Swapping side chains on a two-helix binder for Profilin

How does a small protein hold on to a surface that is mostly greasy but dotted with charge? The target is Profilin from Salmonella enterica, and the sequence shown may be only one domain of it. The site combines two kinds of surface. Its strands offer nonpolar side chains such as Leu50, Val52, Met63, Val65, Val79, Leu100 and Leu101, with the charged Lys67, Lys81 and Glu98 among them. Its loops add Trp15, Glu16, Ile17, Asp20, Met21 and Phe23. A binder has to cover the greasy parts without stranding the charges or the polar backbone at the strand edge.

Target: MQHVDIRSQIITGAWEIDSDMKFCELHGDVAEVFNDATKSFVGVKYSPVLYVGKQVVSGCNYMFVCKQILSTEHKDTHVVKMVVYKPVAGKAEILSVEQLL

The starting binder is a 93-residue minibinder that meets this site with two helices and the loop between them. Helix 1 lays Asn17, Phe21 and Leu28 against the target, the loop brings Phe38 and Asn39, and helix 2 adds Thr42, Glu45, Ile46, Val49 and Phe50.

Starting binder: SKEEKELIKKLEVFIKNQKKFYKLIKDLHDELGPKAKFNVDTIEEIIGVFDDLILQAEVKVDDKEAAEKLIKKFRKNKKEFKKLLKKIKKEQQ

Every structure and every binding outcome below is computed; none has been measured at the bench, so whether any of these designs really binds is unknown. Each variant is compared with the template, the best design so far, and replaces it only if it is predicted to do better.

1. What happens when a mid-helix isoleucine becomes the largest aromatic residue? The swap is Ile46→Trp on helix 2 of the binder. In the template, Ile46 rests against the target's Leu100 and the carbon chain of Lys81. The variant is predicted to bind worse, so the template stays as it is. The model does not place Trp46 reliably, so its new contacts cannot be read. Size is a likely reason: tryptophan is much bulkier than isoleucine and may not fit the same space.

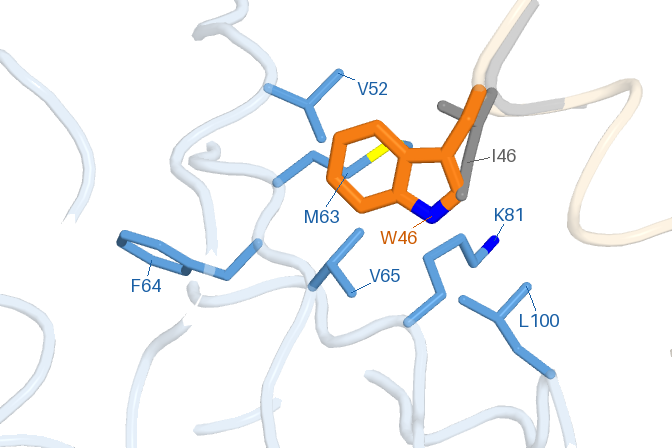
Close-up of Ile46→Trp, laid onto the earlier design's pose, with the target's Val52, Met63, Lys81 and Leu100 among the residues drawn; the old side chain is gray, the new one orange and the target blue. Here and below, any dashes link polar atoms that lie close in one sampled model; the discussion ignores those that don't recur across predictions.

2. Can helix 1 use a ring where it has a leucine, and a glycine where it has a lysine? The variant joins Lys20→Gly + Leu28→Tyr. Lys20 only grazes the target's Phe23, while Leu28 sits against Leu101. The pair is predicted to bind far more tightly, and it becomes the new template. Tyr28 now reaches both Val79 and Leu101, Gly20 still only grazes Phe23, and the binder's Ile43 settles on Leu100. Tyrosine's broad ring can plausibly cover more nonpolar surface than leucine, but the swaps arrive together, so neither can be given the credit.

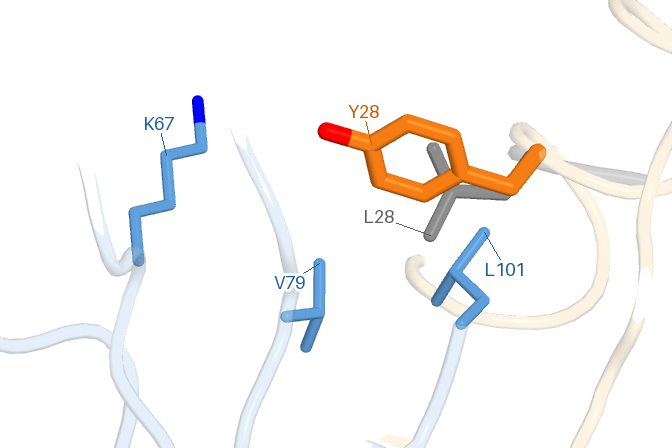
Close-up of Leu28→Tyr, with the old binder laid onto the new pose and the target's Lys67, Val79 and Leu101 drawn.

3. Would a positive charge be welcome near the far end of the interface? Here Leu53→Lys changes a helix 2 residue that nestles among the target's Trp15, Glu16 and Ile17. The variant is predicted to destabilize the complex strongly, and the template is kept. Lys53 has no dependable position in the model, so its contacts are unknown. The likely problem is the cost of bringing a charged group to a place where leucine meets the nonpolar Trp15 and Ile17; the nearby Glu16 does not appear to make up for it.

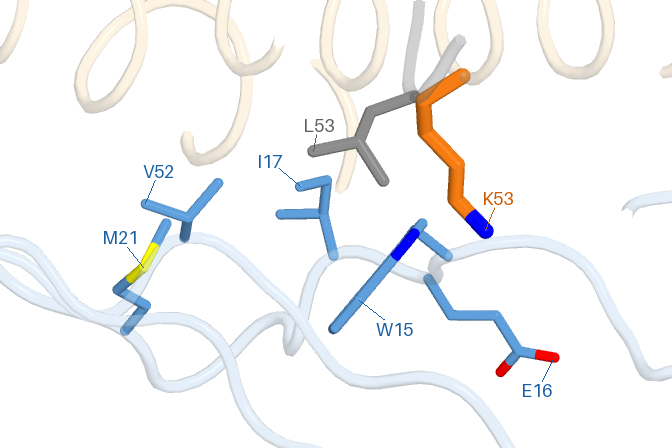
Close-up of Leu53→Lys, with the target's Trp15, Glu16, Ile17, Met21 and Val52 drawn.

4. Does the ring at position 28 have to be tyrosine? The variant is Tyr28→His + Leu32→Gly, both on helix 1. Tyr28 covers Val79 and Leu101; Leu32 has no lasting contact with the target. The result is roughly level with the template, which therefore stays. His28 keeps Leu101 but lets go of Val79, and Ile43 loses its hold on Leu100. Histidine is also a flat ring, which may be why so little changes, although the second swap could be hiding a small effect.

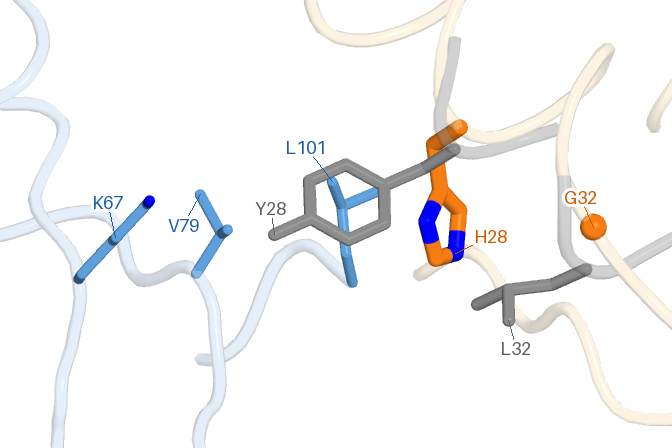
Close-up of Tyr28→His + Leu32→Gly, with the target's Lys67, Val79 and Leu101 drawn.

5. How much of the leucine at position 53 is needed? Leu53→Ala trims the helix 2 side chain that touches Trp15, Glu16 and Ile17. The predicted binding is about the same, and the template is retained. Ala53 keeps only Ile17, and Ile43 again comes away from Leu100. Alanine is small but still nonpolar, so the site seems to tolerate lost bulk here better than the added charge of lysine.

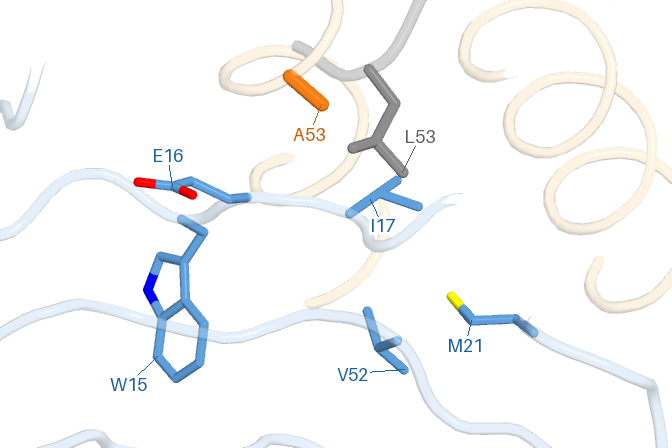
Close-up of Leu53→Ala, with the target's Trp15, Glu16, Ile17, Met21 and Val52 drawn.

6. What if two neighbors on helix 2 both change character? The variant is Glu45→Lys + Ile46→Gln. Glu45 forms a salt bridge with the target's Lys81 while sitting near the like-charged Glu98; Ile46 lies against Val52, Lys81 and Leu100. By the score this variant is far inferior, and the template does not change. Neither new side chain is placed with confidence. One plausible reason is that Lys45 puts a positive charge where the salt bridge to Lys81 used to be, but the polar Gln46 could be just as much to blame.

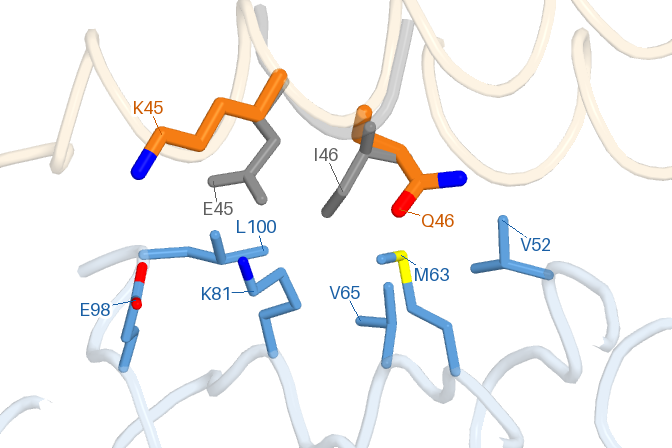
Close-up of Glu45→Lys + Ile46→Gln, laid onto the earlier design's pose, with the target's Val52, Met63, Val65, Lys81, Glu98 and Leu100 drawn.

7. Can two contact residues both be made simpler? Tyr28→Leu + Thr42→Ala restores the original leucine on helix 1 and shortens a threonine at the start of helix 2. Tyr28 rests on Val79 and Leu101; Thr42 touches Lys81 and Leu100 and hydrogen-bonds to Glu98. The variant is predicted to bind more weakly, so the template holds. Leu28 reaches only Leu101, and Ala42 meets only Glu98. Alanine has no polar group with which to keep the hydrogen bond, which may contribute, but the share owed to each swap is unresolved.

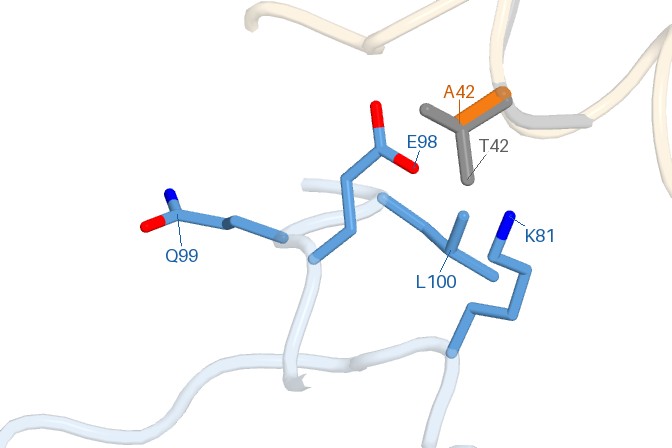
Close-up of Thr42→Ala, with the target's Lys81, Glu98, Gln99 and Leu100 drawn.

8. Could the loop offer a large ring to the target's edge? Asn39→Trp replaces a residue whose side chain hydrogen-bonds to the backbone of Gln99, whose own backbone bonds with that of Leu100, and which also lies against Leu100. The complex is predicted to be strongly destabilized, and the template remains. Trp39 is not placed reliably. A big, mostly nonpolar side chain is probably a poor stand-in for a compact polar one that has a hydrogen bond to satisfy.

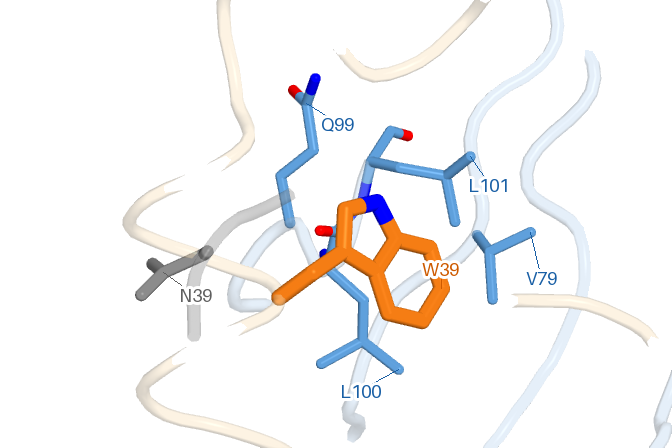
Close-up of Asn39→Trp, laid onto the earlier design's pose, with the target's Val79, Gln99, Leu100 and Leu101 drawn.

9. Does it matter which greasy residue sits at position 14? Phe14→Ile alters a helix 1 residue that makes no lasting contact with the target. The variant is superior by the score, and it becomes the template. Ile14 now rests against the target's Ile17, while Ile43 loses Leu100. The smaller side chain may simply suit this spot better, gaining a nonpolar partner that phenylalanine did not have.

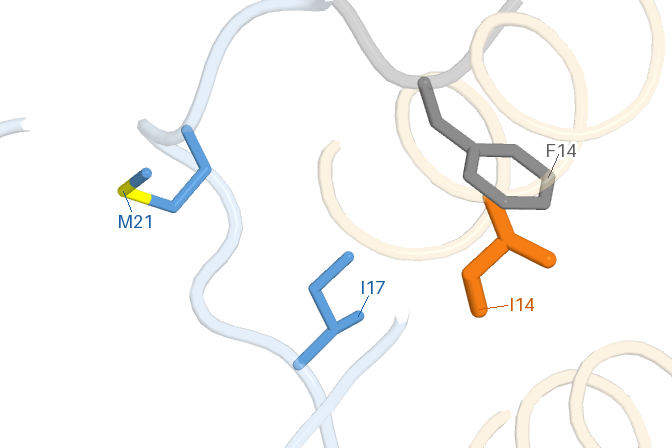
Close-up of Phe14→Ile, with the target's Ile17 and Met21 drawn.

10. Can grease replace the acid at position 45? The variant is Glu45→Leu + Leu55→Met, both on helix 2. Glu45 pairs with Lys81, with Glu98 close by; Leu55 touches the target's Ile6. This variant is predicted to bind far worse, and the template stays. Leu45 turns to Met63, Met55 has no lasting contact, and Phe21 comes off Leu100. Leucine cannot form a salt bridge, so Lys81 loses its charged partner, but the loss at position 55 may matter too.

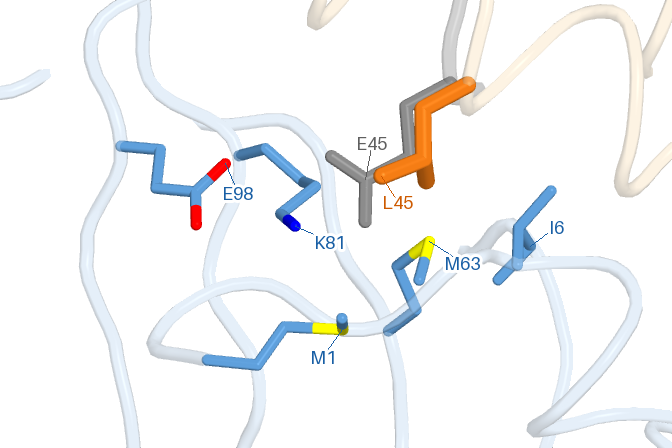
Close-up of Glu45→Leu, with the target's Met1, Ile6, Met63, Lys81 and Glu98 drawn.

11. Would a longer, more flexible nonpolar chain do at position 45? Val13→Ala + Glu45→Met pairs that swap with a trim on helix 1, where Val13 touches the target's Ser19. Glu45 again begins in its salt bridge with Lys81. The outcome is a much weaker predicted affinity, and the template is unchanged. Ala13 makes no lasting contact; Met45 still lies along Lys81, but without a charge to offer it. The lost charge pairing is a reasonable suspect, though not the only one.

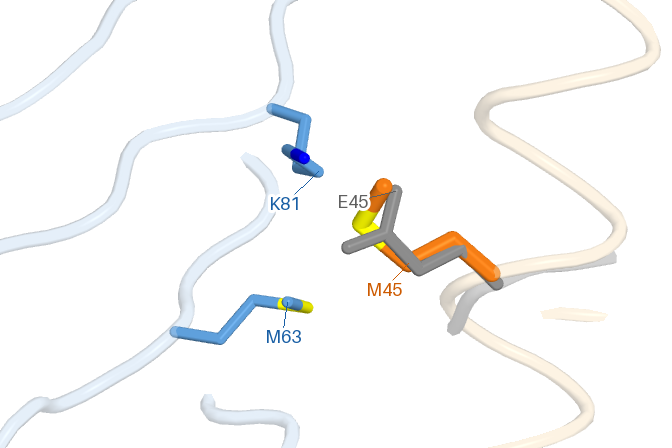
Close-up of Glu45→Met, with the old binder laid onto the new pose and the target's Met63 and Lys81 drawn.

12. What does methionine do at position 53, alongside a shorter acid near the start of helix 1? The variant is Glu4→Asp + Leu53→Met. Glu4 has no lasting contact with the target, and Leu53 sits among Trp15, Glu16 and Ile17. The variant is predicted to bind more tightly and is the new template. Met53 keeps all three neighbors, and Asp4 stays out of contact. Elsewhere on helix 1, Lys10 reaches Ile17, Val13 reaches Asp20, and Lys16 forms a salt bridge with Asp20. Those added contacts may explain the gain, but which swap brings them about is unclear.

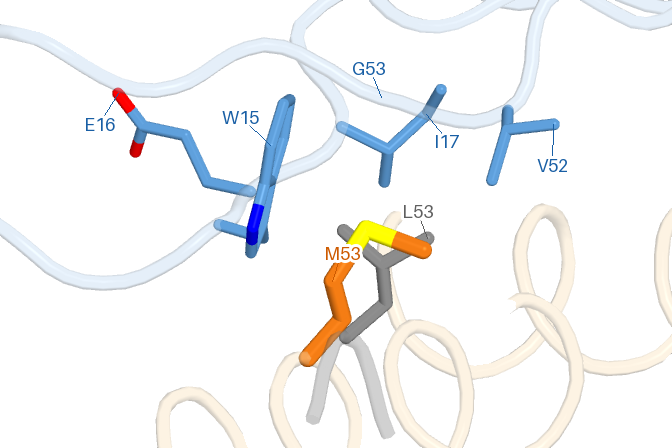
Close-up of Leu53→Met, with the target's Trp15, Glu16, Ile17, Val52 and Gly53 drawn.

13. Is a branched shape enough at position 46, or must the side chain be greasy as well? Ile46→Thr tests this alone. Ile46 lies against Val52, Lys81 and Leu100. The variant is predicted to destabilize the complex severely, leaving the template in place. Thr46 only brushes Lys81 and Leu100 and misses Val52. Helix 1 shifts its contacts too: Glu6 and Lys10 meet Ser19, Asn17 bonds to the backbone of Tyr51, and Lys16 loses Asp20. Threonine is smaller and more polar than isoleucine, so it probably fills this nonpolar patch less well.

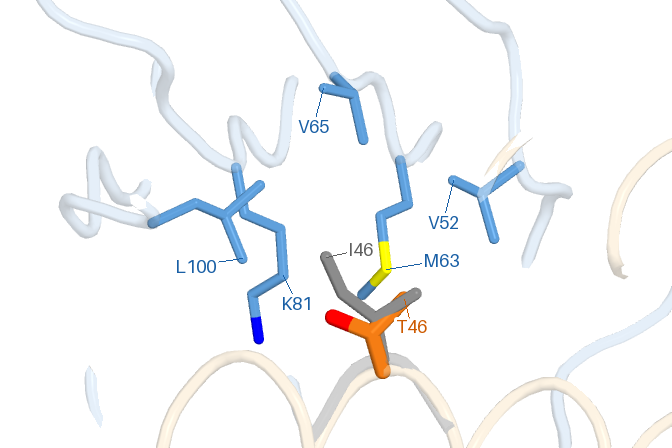
Close-up of Ile46→Thr, with the target's Val52, Met63, Val65, Lys81 and Leu100 drawn.

14. Are lysine and arginine interchangeable at position 16? The variant is Lys16→Arg + Glu45→Met. Lys16 forms a salt bridge with Asp20 and its side chain bonds to the backbone of Met21; Glu45 pairs with Lys81. The variant is far inferior by the score, and the template is kept. Arg16 merely skims Phe23, and Met45 lies along Lys81 without a salt bridge. Two charge pairings vanish at once, a likely source of trouble, but the swaps cannot be separated. Keeping the positive charge at position 16 does not by itself keep the pairing.

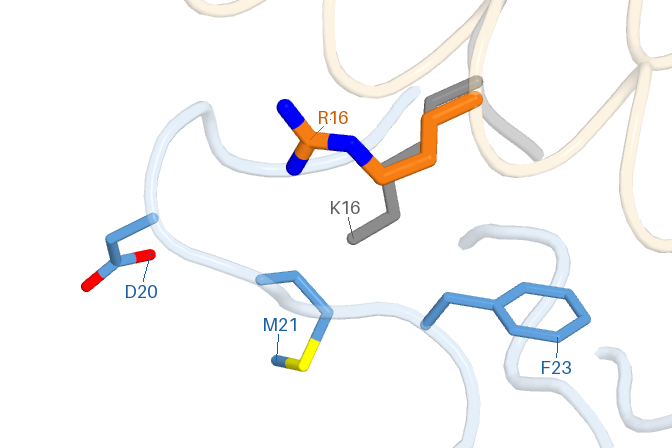
Close-up of Lys16→Arg, with the target's Asp20, Met21 and Phe23 drawn.

15. Does one extra carbon matter in the middle of helix 2? Val49→Leu comes with Lys26→Tyr on helix 1. Val49 fits against Trp15, Val52 and Met63, while Lys26 has no lasting contact. The pair is predicted to bind much more weakly, and the template stands. Leu49 keeps Trp15 and Met63 but loses Val52; Tyr26 remains out of contact; Lys16 drops its bonds to Asp20 and Met21. The larger leucine may fit less neatly, although the tyrosine's effect is unknown.

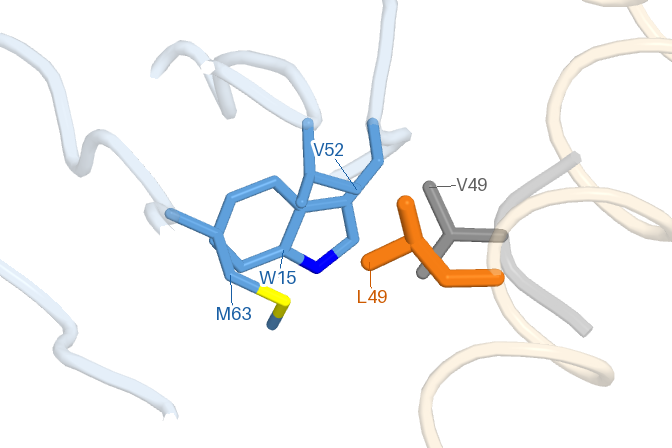
Close-up of Val49→Leu, with the target's Trp15, Val52 and Met63 drawn.

16. What if position 16 is short and uncharged? Lys16→Ser is joined by Ile43→Phe on helix 2. Lys16 holds Asp20 and the backbone of Met21; Ile43 just grazes Leu100. A large drop in predicted binding follows, so the template carries on. Ser16 has only a faint contact with Phe23, and Phe43 touches Leu100 as lightly as before. Serine has no charge to pair with Asp20, a plausible cause, but the bulkier Phe43 is not cleared.

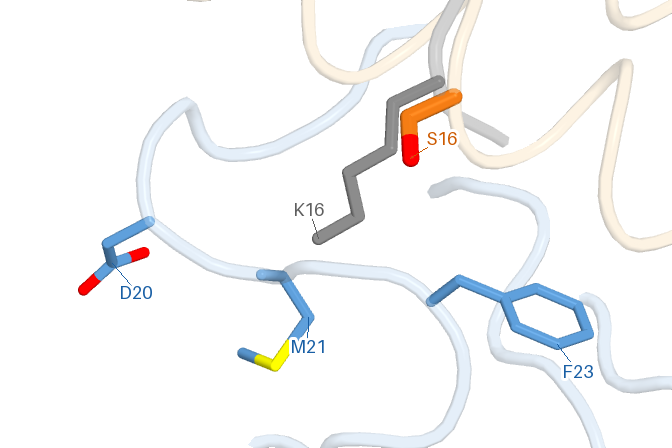
Close-up of Lys16→Ser, with the target's Asp20, Met21 and Phe23 drawn.

17. Can a loop lysine at the edge of the site be made nonpolar? Lys37→Leu changes a residue that has only a light touch on Leu100 and Leu101. The variant is predicted to bind worse, and the template is not replaced. Leu37 has the same light touch, so its own contacts do not explain the result. Lys16 does lose Asp20 and Met21, but the same loss appears in other variants that leave position 16 alone, and its link to this swap is unclear.

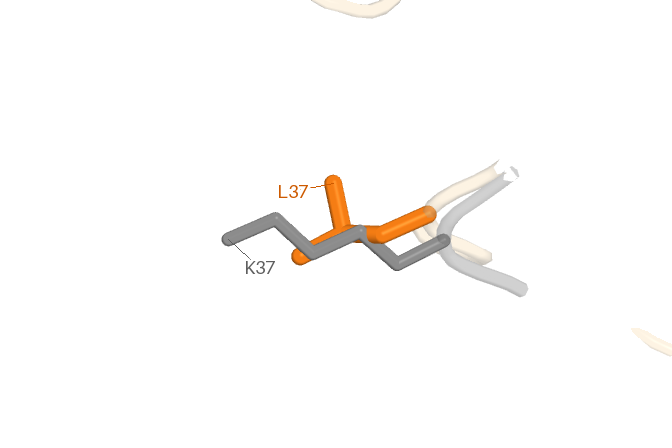
Close-up of Lys37→Leu, where no target residue is close enough to be drawn.

18. Do the two phenylalanines need their rings? Phe21→Leu + Phe50→Leu changes one on each helix. Phe21 lies across Leu50, Val65 and Leu100; Phe50 lightly touches Leu50 and Val52. The variant is predicted to destabilize the complex, so the template is kept. Leu21 only skims its old partners and Phe23, and Leu50 of the binder keeps just a faint contact with Val52. Leucine offers less surface than a phenyl ring, which may weaken the hold, but the two positions are not tested apart.

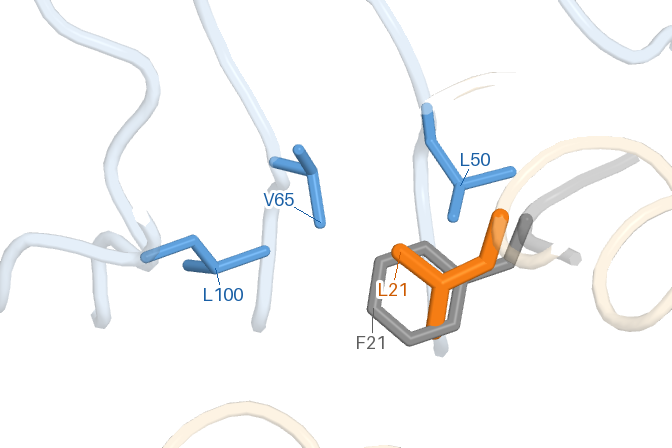
Close-up of Phe21→Leu, with the target's Leu50, Val65 and Leu100 drawn.

The best design is therefore the template set by the twelfth variant. It carries Glu4→Asp, Phe14→Ile, Lys20→Gly, Leu28→Tyr and Leu53→Met, and it is predicted to bind far better than the starting binder.

Final binder: SKEDKELIKKLEVIIKNQKGFYKLIKDYHDELGPKAKFNVDTIEEIIGVFDDMILQAEVKVDDKEAAEKLIKKFRKNKKEFKKLLKKIKKEQQ

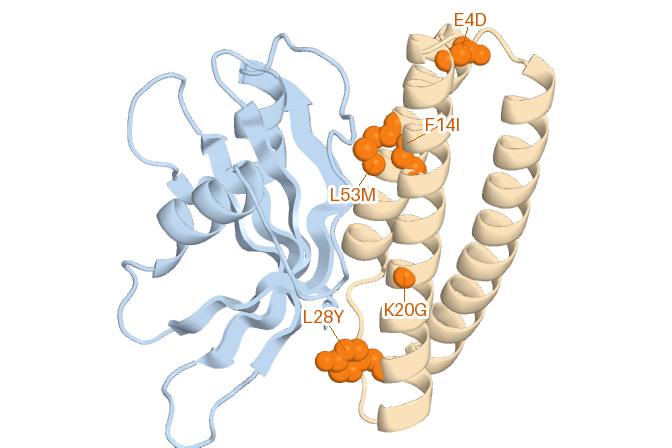
The whole final complex, with the target in pale blue, the binder in pale orange, and the side chains that differ from the start shown as orange spheres.

What does this target want from a binder? The predictions favor a nonpolar core on helix 2 with polar partners placed around it. Position 46 gives the clearest lesson: isoleucine suits the patch formed by Val52, Lys81 and Leu100, while tryptophan and threonine, each tried alone, both do worse. Asparagine at position 39 is worth keeping for its bonds at the backbone of Gln99 and Leu100, and tryptophan is a poor exchange. At position 14, isoleucine is preferred to phenylalanine.

Position 53 wants a nonpolar side chain. Leucine and alanine come out about level, methionine appears in a better variant that also changes position 4, and lysine is best avoided.

Other lessons carry more doubt because swaps came together. An acid at position 45, facing Lys81, looks valuable: lysine, leucine and methionine all accompany large losses, but never alone. Lysine at position 16, facing Asp20, looks useful on similar evidence. An aromatic ring at position 28 and phenylalanine at position 21 seem to suit the nonpolar strands, and valine at position 49 and threonine at position 42 are sensible to keep until each is tested singly. Lysine at position 37 also seems worth keeping, though its contacts do not say why.

The broad advice is to match grease with grease, give Lys81 and Asp20 oppositely charged partners, and avoid oversized or polar intrusions into the nonpolar center.